# Editing a nanobody against a ParE-like toxin

The target was a ParE-like toxin from a type II ParDE toxin-antitoxin system of the Bacteroidota/Chlorobiota group: MNFDVLVEPLAKEDIQQAIIFYEERKEGLGKESELELHHYFKILETNPFFQIKYDSVHCLPLKKFPFMIHFTLNEEYRKVIVRAVFHTSRNPQEWGTR

The starting binder was this nanobody: QVQLVESGGGLVQAGDSLRLSCAASGRTSGNFAMAWFRQAPGKEREFVAAISLIDGSTYYADSVRGRFTISKDNAKNTVNLRMNSLKSEDTAIYYCAAGIVYSLSALREPENYEYWGQGTQVTVSS

Modelled complex:
């Protein structure tokens, strides 16, 4: 019953930038953000049914870090496609354009 | 940026064992998995083994299960592949890869890894 969570190249760049940003601010903080993100990817494997916010894109905010996972869901093939990981203060008008 | 350097390849005889190492340097935080792939002449690059850098779970291609063991040494920031009971069909260039790779299906696909070593040759003679 698990979904296959796939991370798109641009979302990988988002994740790398976020982890680097926090590790540079404090040793170990990048690792903490990485573990938090992993925790939410585990949730998506079993329960990806979050509300659609725009253009068939679902959003899942992280609790400990100011990021939101943007993903699309293909129920037929049981896939979750992570499209972006944006800072929660990012202008929503720019979500669709990156 | 992550730099990956493989070592430990060489010429061995069938039935022998060999240990490959992949040393990671640079900004190694943020990668979710490391893996070994191999490419024999005239064939496509194929998945061999992967290890999650988050929880330590290991994954193997069916062709190597029970013979090969992937492990991580956090202190040295290396990932090792212990290859036992080598066969002539194990002859290939072995590549280390790393990336933000999460799901089981994605772990097996080379296009999902951002960083690659240059490869180390393993040749198994009869």
């Amino acid at each position: 019953m698990n979904f296959d969570v796939l991370v798109e190249p641009l979302a990988k760049e988002d994740i790398q930038q976020a982890i680097i940003f926090y590790e540079e601010r404090k040793e170990g903080l990048g690792k903490e953000s990485e573990l938090e993100l992993h925790h939410y990817f585990k949730i998506l494997e079993t329960n990806p049914f979050f509300q659609i916010k725009y253009d068939s894109v679902h959003c899942l905010p992280l609790k400990k870090f100011p990021f939101m996972i943007h993903f699309t869901l293909n129920e037929e093939y049981r896939k979750v496609i992570v499209r972006a990981v944006f800072h929660t203060s990012r202008n929503p008008q720019e979500w669709g354009t990156r | 940026q992550v730099q990956l350097v493989e070592s430990g390849g060489g010429l061995v005889q069938a039935g022998d064992s060999l240990r490959l190492s992949c040393a990671a340097s640079g900004r190694t935080s943020g990668n979710f998995a490391m893996a070994w792939f191999r490419q024999a002449p005239g064939k496509e690059r194929e998945f061999v083994a992967a290890i999650s850098l988050i929880d330590g779970s290991t994954y193997y291609a069916d062709s190597v299960r029970g013979r090969f063991t992937i492990s991580k040494d956090n202190a040295k920031n290396t990932v090792n592949l212990r290859m036992n009971s080598l066969k002539s069909e194990d002859t290939a260039i072995y590549y280390c890869a790393a990336g933000i790779v999460y799901s089981l299906s994605a772990l097996r696909e080379p296009e999902n890894y951002e960083y690659w070593g240059q490869g180390t040759q393993v040749t198994v003679s009869s």

The site combined the target's D4 to V7 strand with helical surfaces spanning K12 to E23 and G30 to E45. The binder's CDR3 reached the strand and the helices, while CDR1 and CDR2 lay against the helices. Numbering is sequential along each chain, with no antibody scheme applied. All structures and binding effects here are model predictions, not experimental findings.

Each design was compared with its parent, the best sequence up to that point.

## CDR3 and CDR2 along the strand and helix face

With Y102L in CDR3, the complex was predicted to be about as stable as before. The tyrosine had packed against the target's V5, H38, F41, K42 and E45 and hydrogen-bonded to the K42 backbone, whereas leucine kept only F41. The contacts do not explain why losing so much cost so little. The edit was not kept.

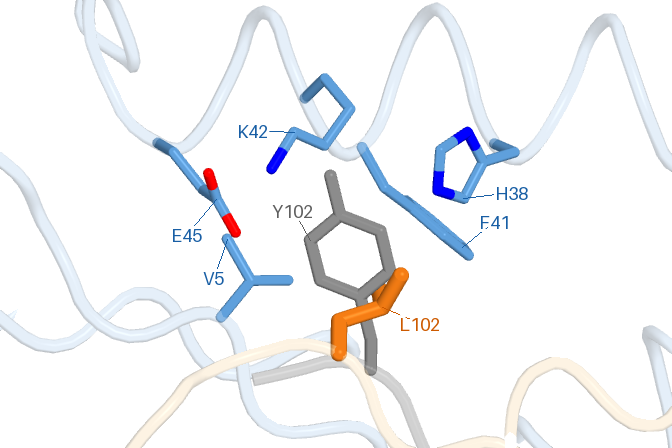
Y102L beside the target's V5, H38, F41, K42 and E45, with the old side chain gray, the new one orange and target residues blue. Here and below, any dashes link polar atoms that lie close in one sampled model; some don't hold up in repeat predictions, and the text doesn't count them.

For the binder carrying S105R in CDR3, predicted association was on par with the parent. Serine's hydrogen bond to the target's D4 gave way to simple packing. Arginine can pair with aspartate, but no salt bridge appeared, and serine stayed.

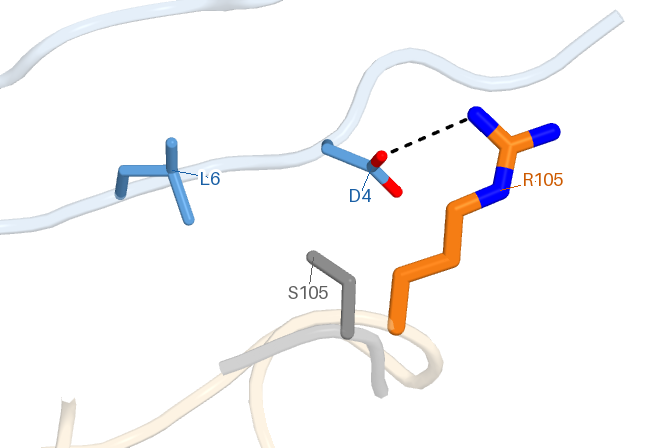
S105R near the target's D4 and L6.

The S103D variant, also in CDR3, was predicted to bind less tightly than the parent. Serine had hydrogen-bonded to the target's D4, and with aspartate the binder could not be placed confidently. A carboxylate is plausibly a poor substitute for a hydroxyl facing an acidic residue.

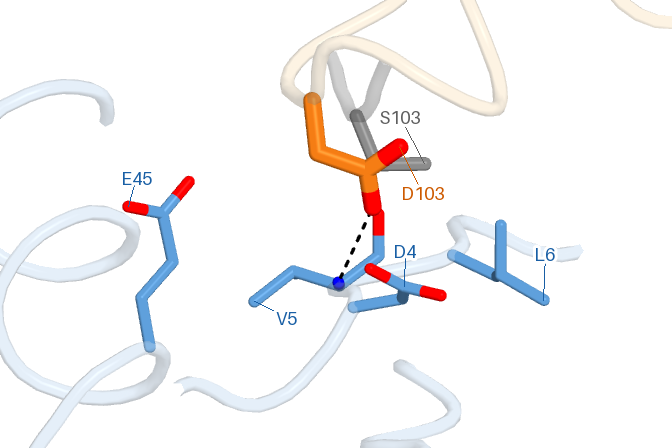
S103D near the target's D4, V5, L6 and E45.

The takeaway for I54A in CDR2 was that predicted binding held steady. Both side chains packed against the target's H38, suggesting that isoleucine's extra bulk added little in this parent. The edit was not carried forward.

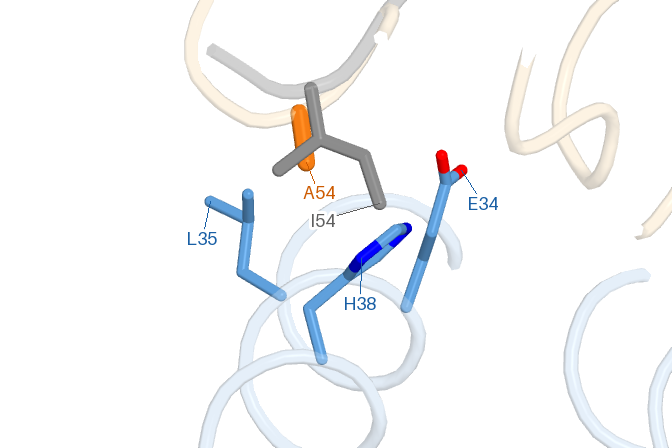
I54A near the target's E34, L35 and H38.

The predicted outcome of S103F was a loss of binding. Phenylalanine lacks the hydroxyl that had bonded to the target's D4, and no reliable binding pose emerged. Its ring may also have been too large for the space.

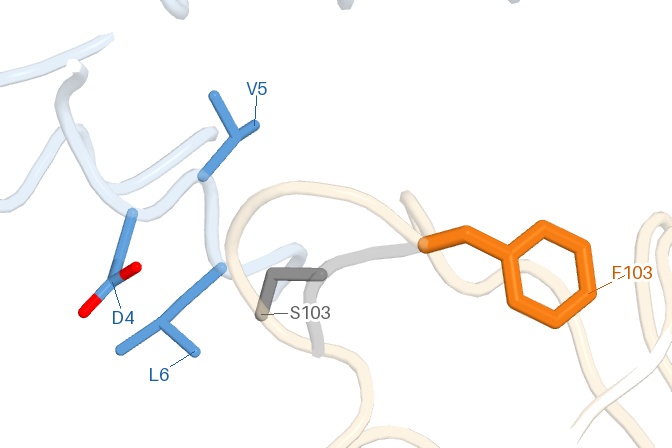
S103F beside the target's D4, V5 and L6.

## CDR3 beside the target's L6

Once the binder acquired A106L, the complex was predicted to be more stable. Alanine had only grazed the target's L6, while leucine packed against it, a natural pairing of aliphatic side chains. Elsewhere, the binder's I54 gained packing on the target's E34, and its S103 gained a hydrogen bond to the target's E45. The backbone hydrogen bond from the binder's G30 to E34 was lost. This design became the parent.

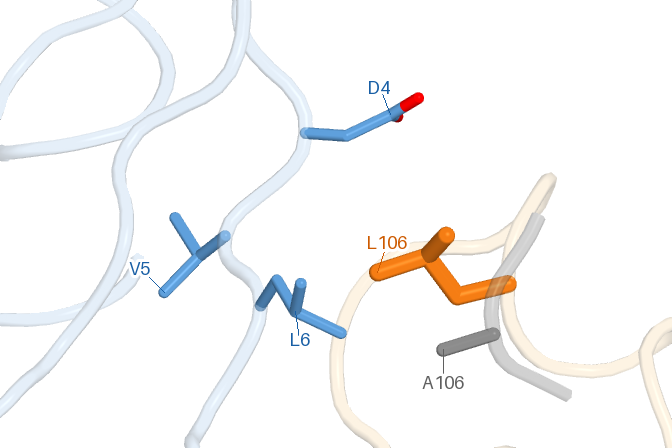
A106L beside the target's D4, V5 and L6.

With L106G, association was predicted to be disfavored relative to the new parent. Glycine hardly reached the target's L6, and the binder's S103 lost its bond to E45, although its G30 regained the one to E34. Together with the alanine result, this suggested that position 106 benefited from a hydrophobic side chain long enough to reach L6. Leucine stayed.

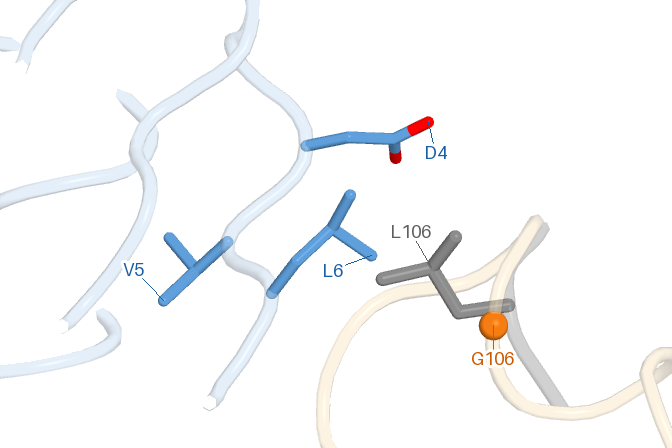
L106G beside the target's D4, V5 and L6.

## The three loops across the helices and strand

The N31Y variant in CDR1 was predicted to bind about as tightly as the parent. Asparagine had only brushed the target's Q16 and E34, and tyrosine found no consistent partner. The position appeared peripheral, and the edit was dropped.

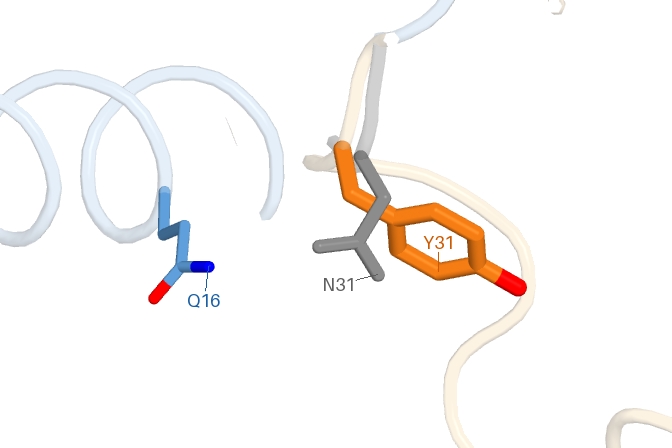
N31Y near the target's Q16.

For S103V, the takeaway was that predicted binding deteriorated sharply. In this parent, serine packed against the target's D4 and hydrogen-bonded to both the V5 backbone and E45. The valine design had no convincing pose. Valine is fairly small but branched and nonpolar, so modest size alone was apparently not enough.

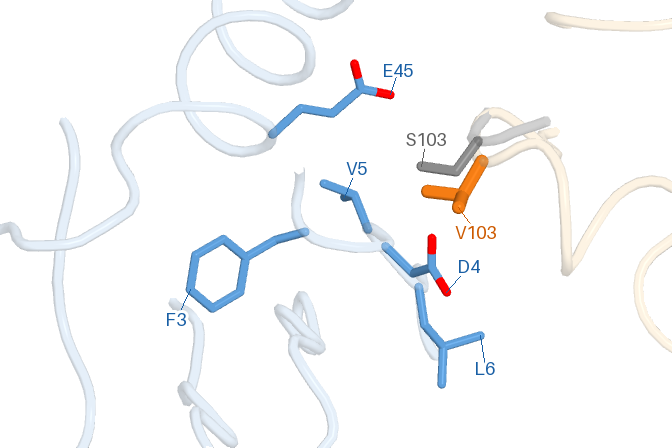
S103V near the target's F3, D4, V5, L6 and E45.

The outcome of F32E in CDR1 was a large predicted loss of binding. Phenylalanine had packed against the target's E34 and F41, and without it the model did not settle on a trustworthy complex. Glutamate probably failed to replace the aromatic packing while also bringing negative charge close to E34.

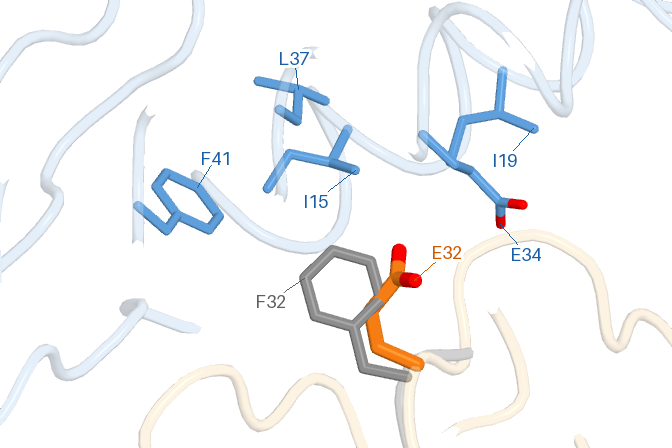
F32E among the target's I15, I19, E34, L37 and F41.

With I100V in CDR3, the modelled complex was about as stable as before. Isoleucine had packed against the target's V7, K12, I15 and Q16, with a backbone hydrogen bond to K12. Valine, one carbon shorter, lost I15 and that bond. The binder's I54 also left the target's E34, but its N31 gained a hydrogen bond to Q16, perhaps compensating. Isoleucine was retained.

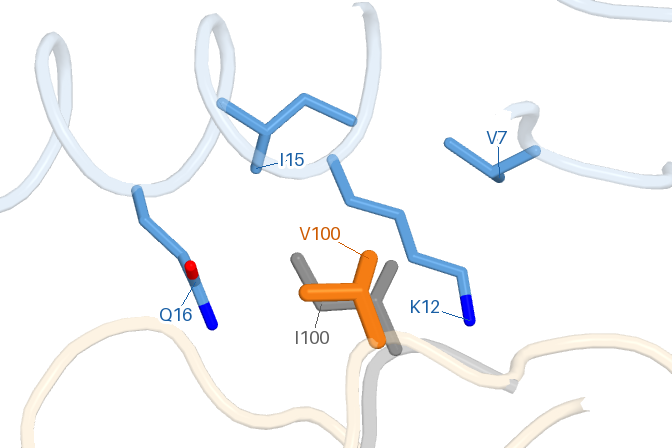
I100V among the target's V7, K12, I15 and Q16.

For Y102L, now made in the parent carrying A106L, predicted association was favored. Tyrosine had packed against the target's H38, F41, K42 and E45 and bonded to the K42 backbone. Leucine gave up E45 and that bond, but kept the other packing and added V5.

The binder's other loops gained too: its F32 reached the target's H38, its I54 reached L35, and its G30 recovered the backbone bond to E34. Its I100 lost the backbone bond to K12. The smaller side chain may have let the loops settle more closely against the helix. Since the same edit had been neutral earlier, its benefit appeared to depend on A106L. The design with both edits became the parent.

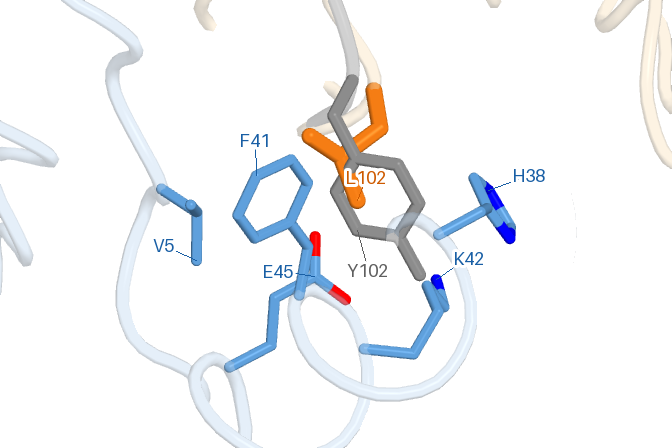
Y102L in the A106L background, beside the target's V5, H38, F41, K42 and E45.

The S103R variant was predicted to bind far less tightly than the parent. Serine had still contacted the target's D4, V5 backbone and E45, while arginine yielded no dependable pose despite the nearby acids. With aspartate, phenylalanine and valine also unfavorable, the likeliest reading was that this spot needed a compact hydroxyl, and that complementary charge could not replace it.

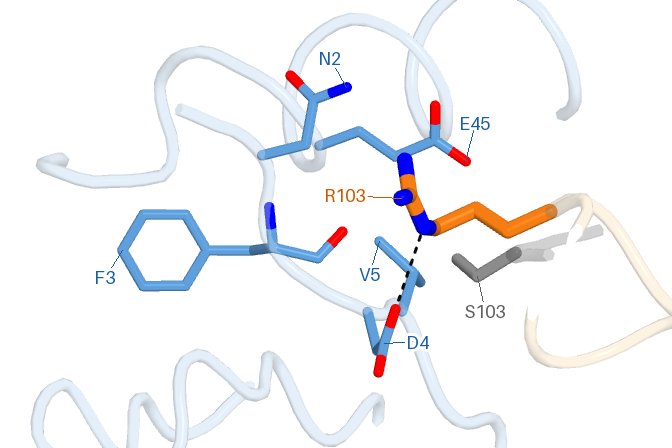
S103R near the target's N2, F3, D4, V5 and E45.

The takeaway for I54L was that predicted binding deteriorated. Isoleucine had packed against the target's E34, L35 and H38, and leucine missed L35. The binder's F32 also lost the target's H38, and its L102 lost K42. Alanine had been tolerated when this position touched only H38, so side-chain shape may have mattered more once the packing became broader. Isoleucine stayed.

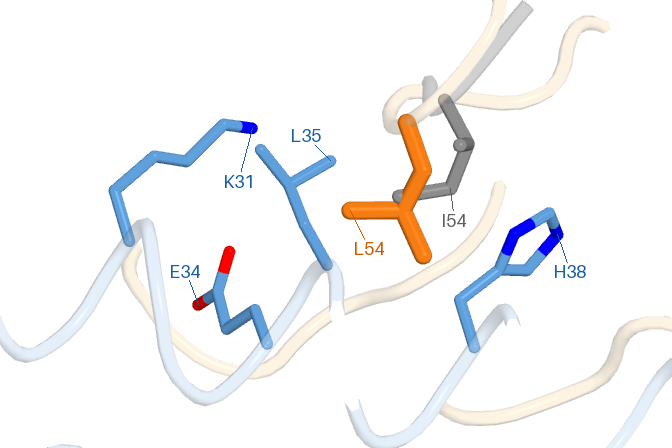
I54L near the target's K31, E34, L35 and H38.

## CDR1 near the target's I19

The predicted outcome of S29E was a large loss of binding. Serine had made only glancing contact with the target's I19 and E34. Glutamate packed against I19, but the binder's L102 lost the target's K42. Placing a carboxylate beside a hydrophobic residue and near the target's E23 and E34 probably outweighed the added packing.

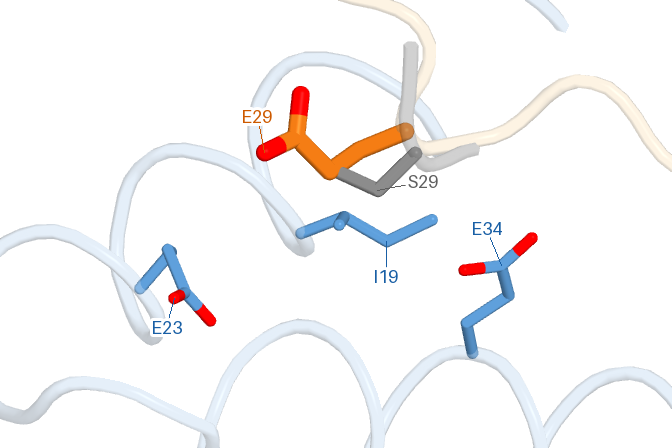
S29E near the target's I19, E23 and E34.

With S29D, the complex was predicted to be much less stable. In place of serine's light contacts with the target's I19 and E34, there was no confidently modelled interface. That both acids fared poorly pointed to charge more than length.

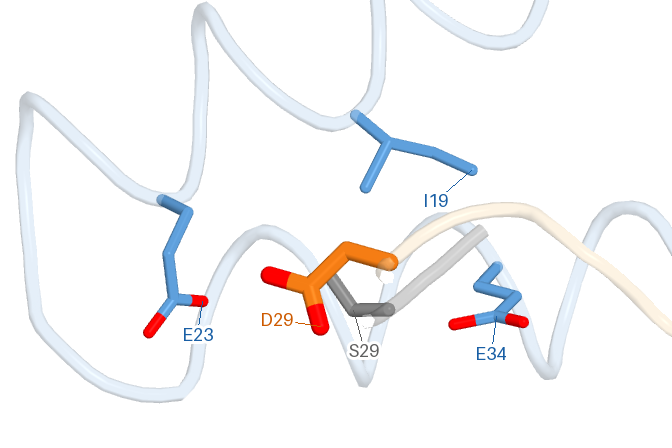
S29D near the target's I19, E23 and E34.

For the binder carrying S29L, predicted association was favored over the parent. Leucine went beyond serine's faint contacts to pack against the target's I19, E23 and K31, and the binder's G30 gained a backbone hydrogen bond to Q16. Leucine could presumably cover I19 and the aliphatic stems of the charged residues without repulsion. The edit was kept.

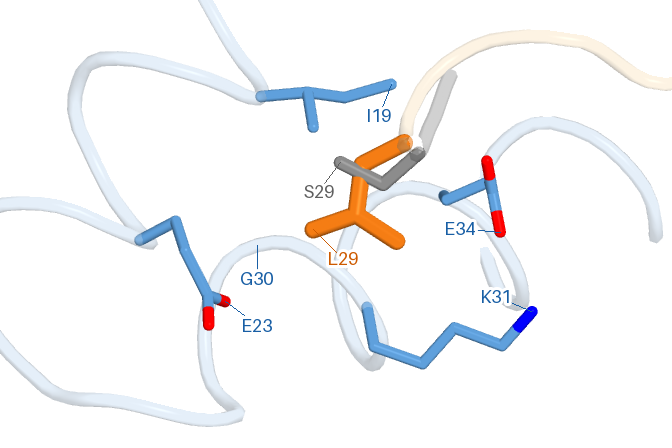
S29L among the target's I19, E23, G30, K31 and E34.

## What this target wants from a binder

The best design overall carried S29L+Y102L+A106L. It was predicted to bind far better than the starting nanobody, with a confidently modelled interface.

Its sequence was: QVQLVESGGGLVQAGDSLRLSCAASGRTLGNFAMAWFRQAPGKEREFVAAISLIDGSTYYADSVRGRFTISKDNAKNTVNLRMNSLKSEDTAIYYCAAGIVLSLSLLREPENYEYWGQGTQVTVSS

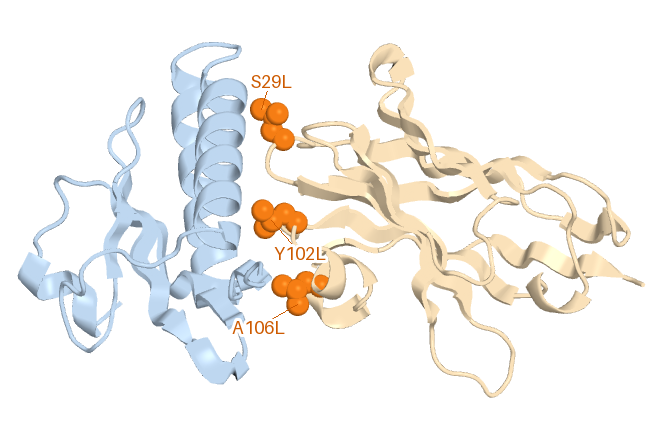
The whole final complex, with the target pale blue, the binder pale orange and side chains that differ from the start as orange spheres.

The predictions favored hydrophobic packing across all three binder loops. Leucine suited position 29 against the target's I19, position 106 against L6 and, with 106 already leucine, position 102 against V5, H38, F41 and K42. They also favored keeping the binder's F32 on the target's E34, H38 and F41, and its I54 on E34, L35 and H38. Position 100 accepted isoleucine or valine.

The clearest polar preference was the binder's S103, hydrogen-bonded to the target's V5 backbone and E45. Binder positions 31 and 105 tolerated the substitutions tried. The binder's N112 and E114 bonded to the target's K12, and its R27 packed against I20, but their importance went untested.

The predictions argued against acidic side chains at binder positions 29 and 32, glycine at 106, leucine at 54 and every replacement tried for S103.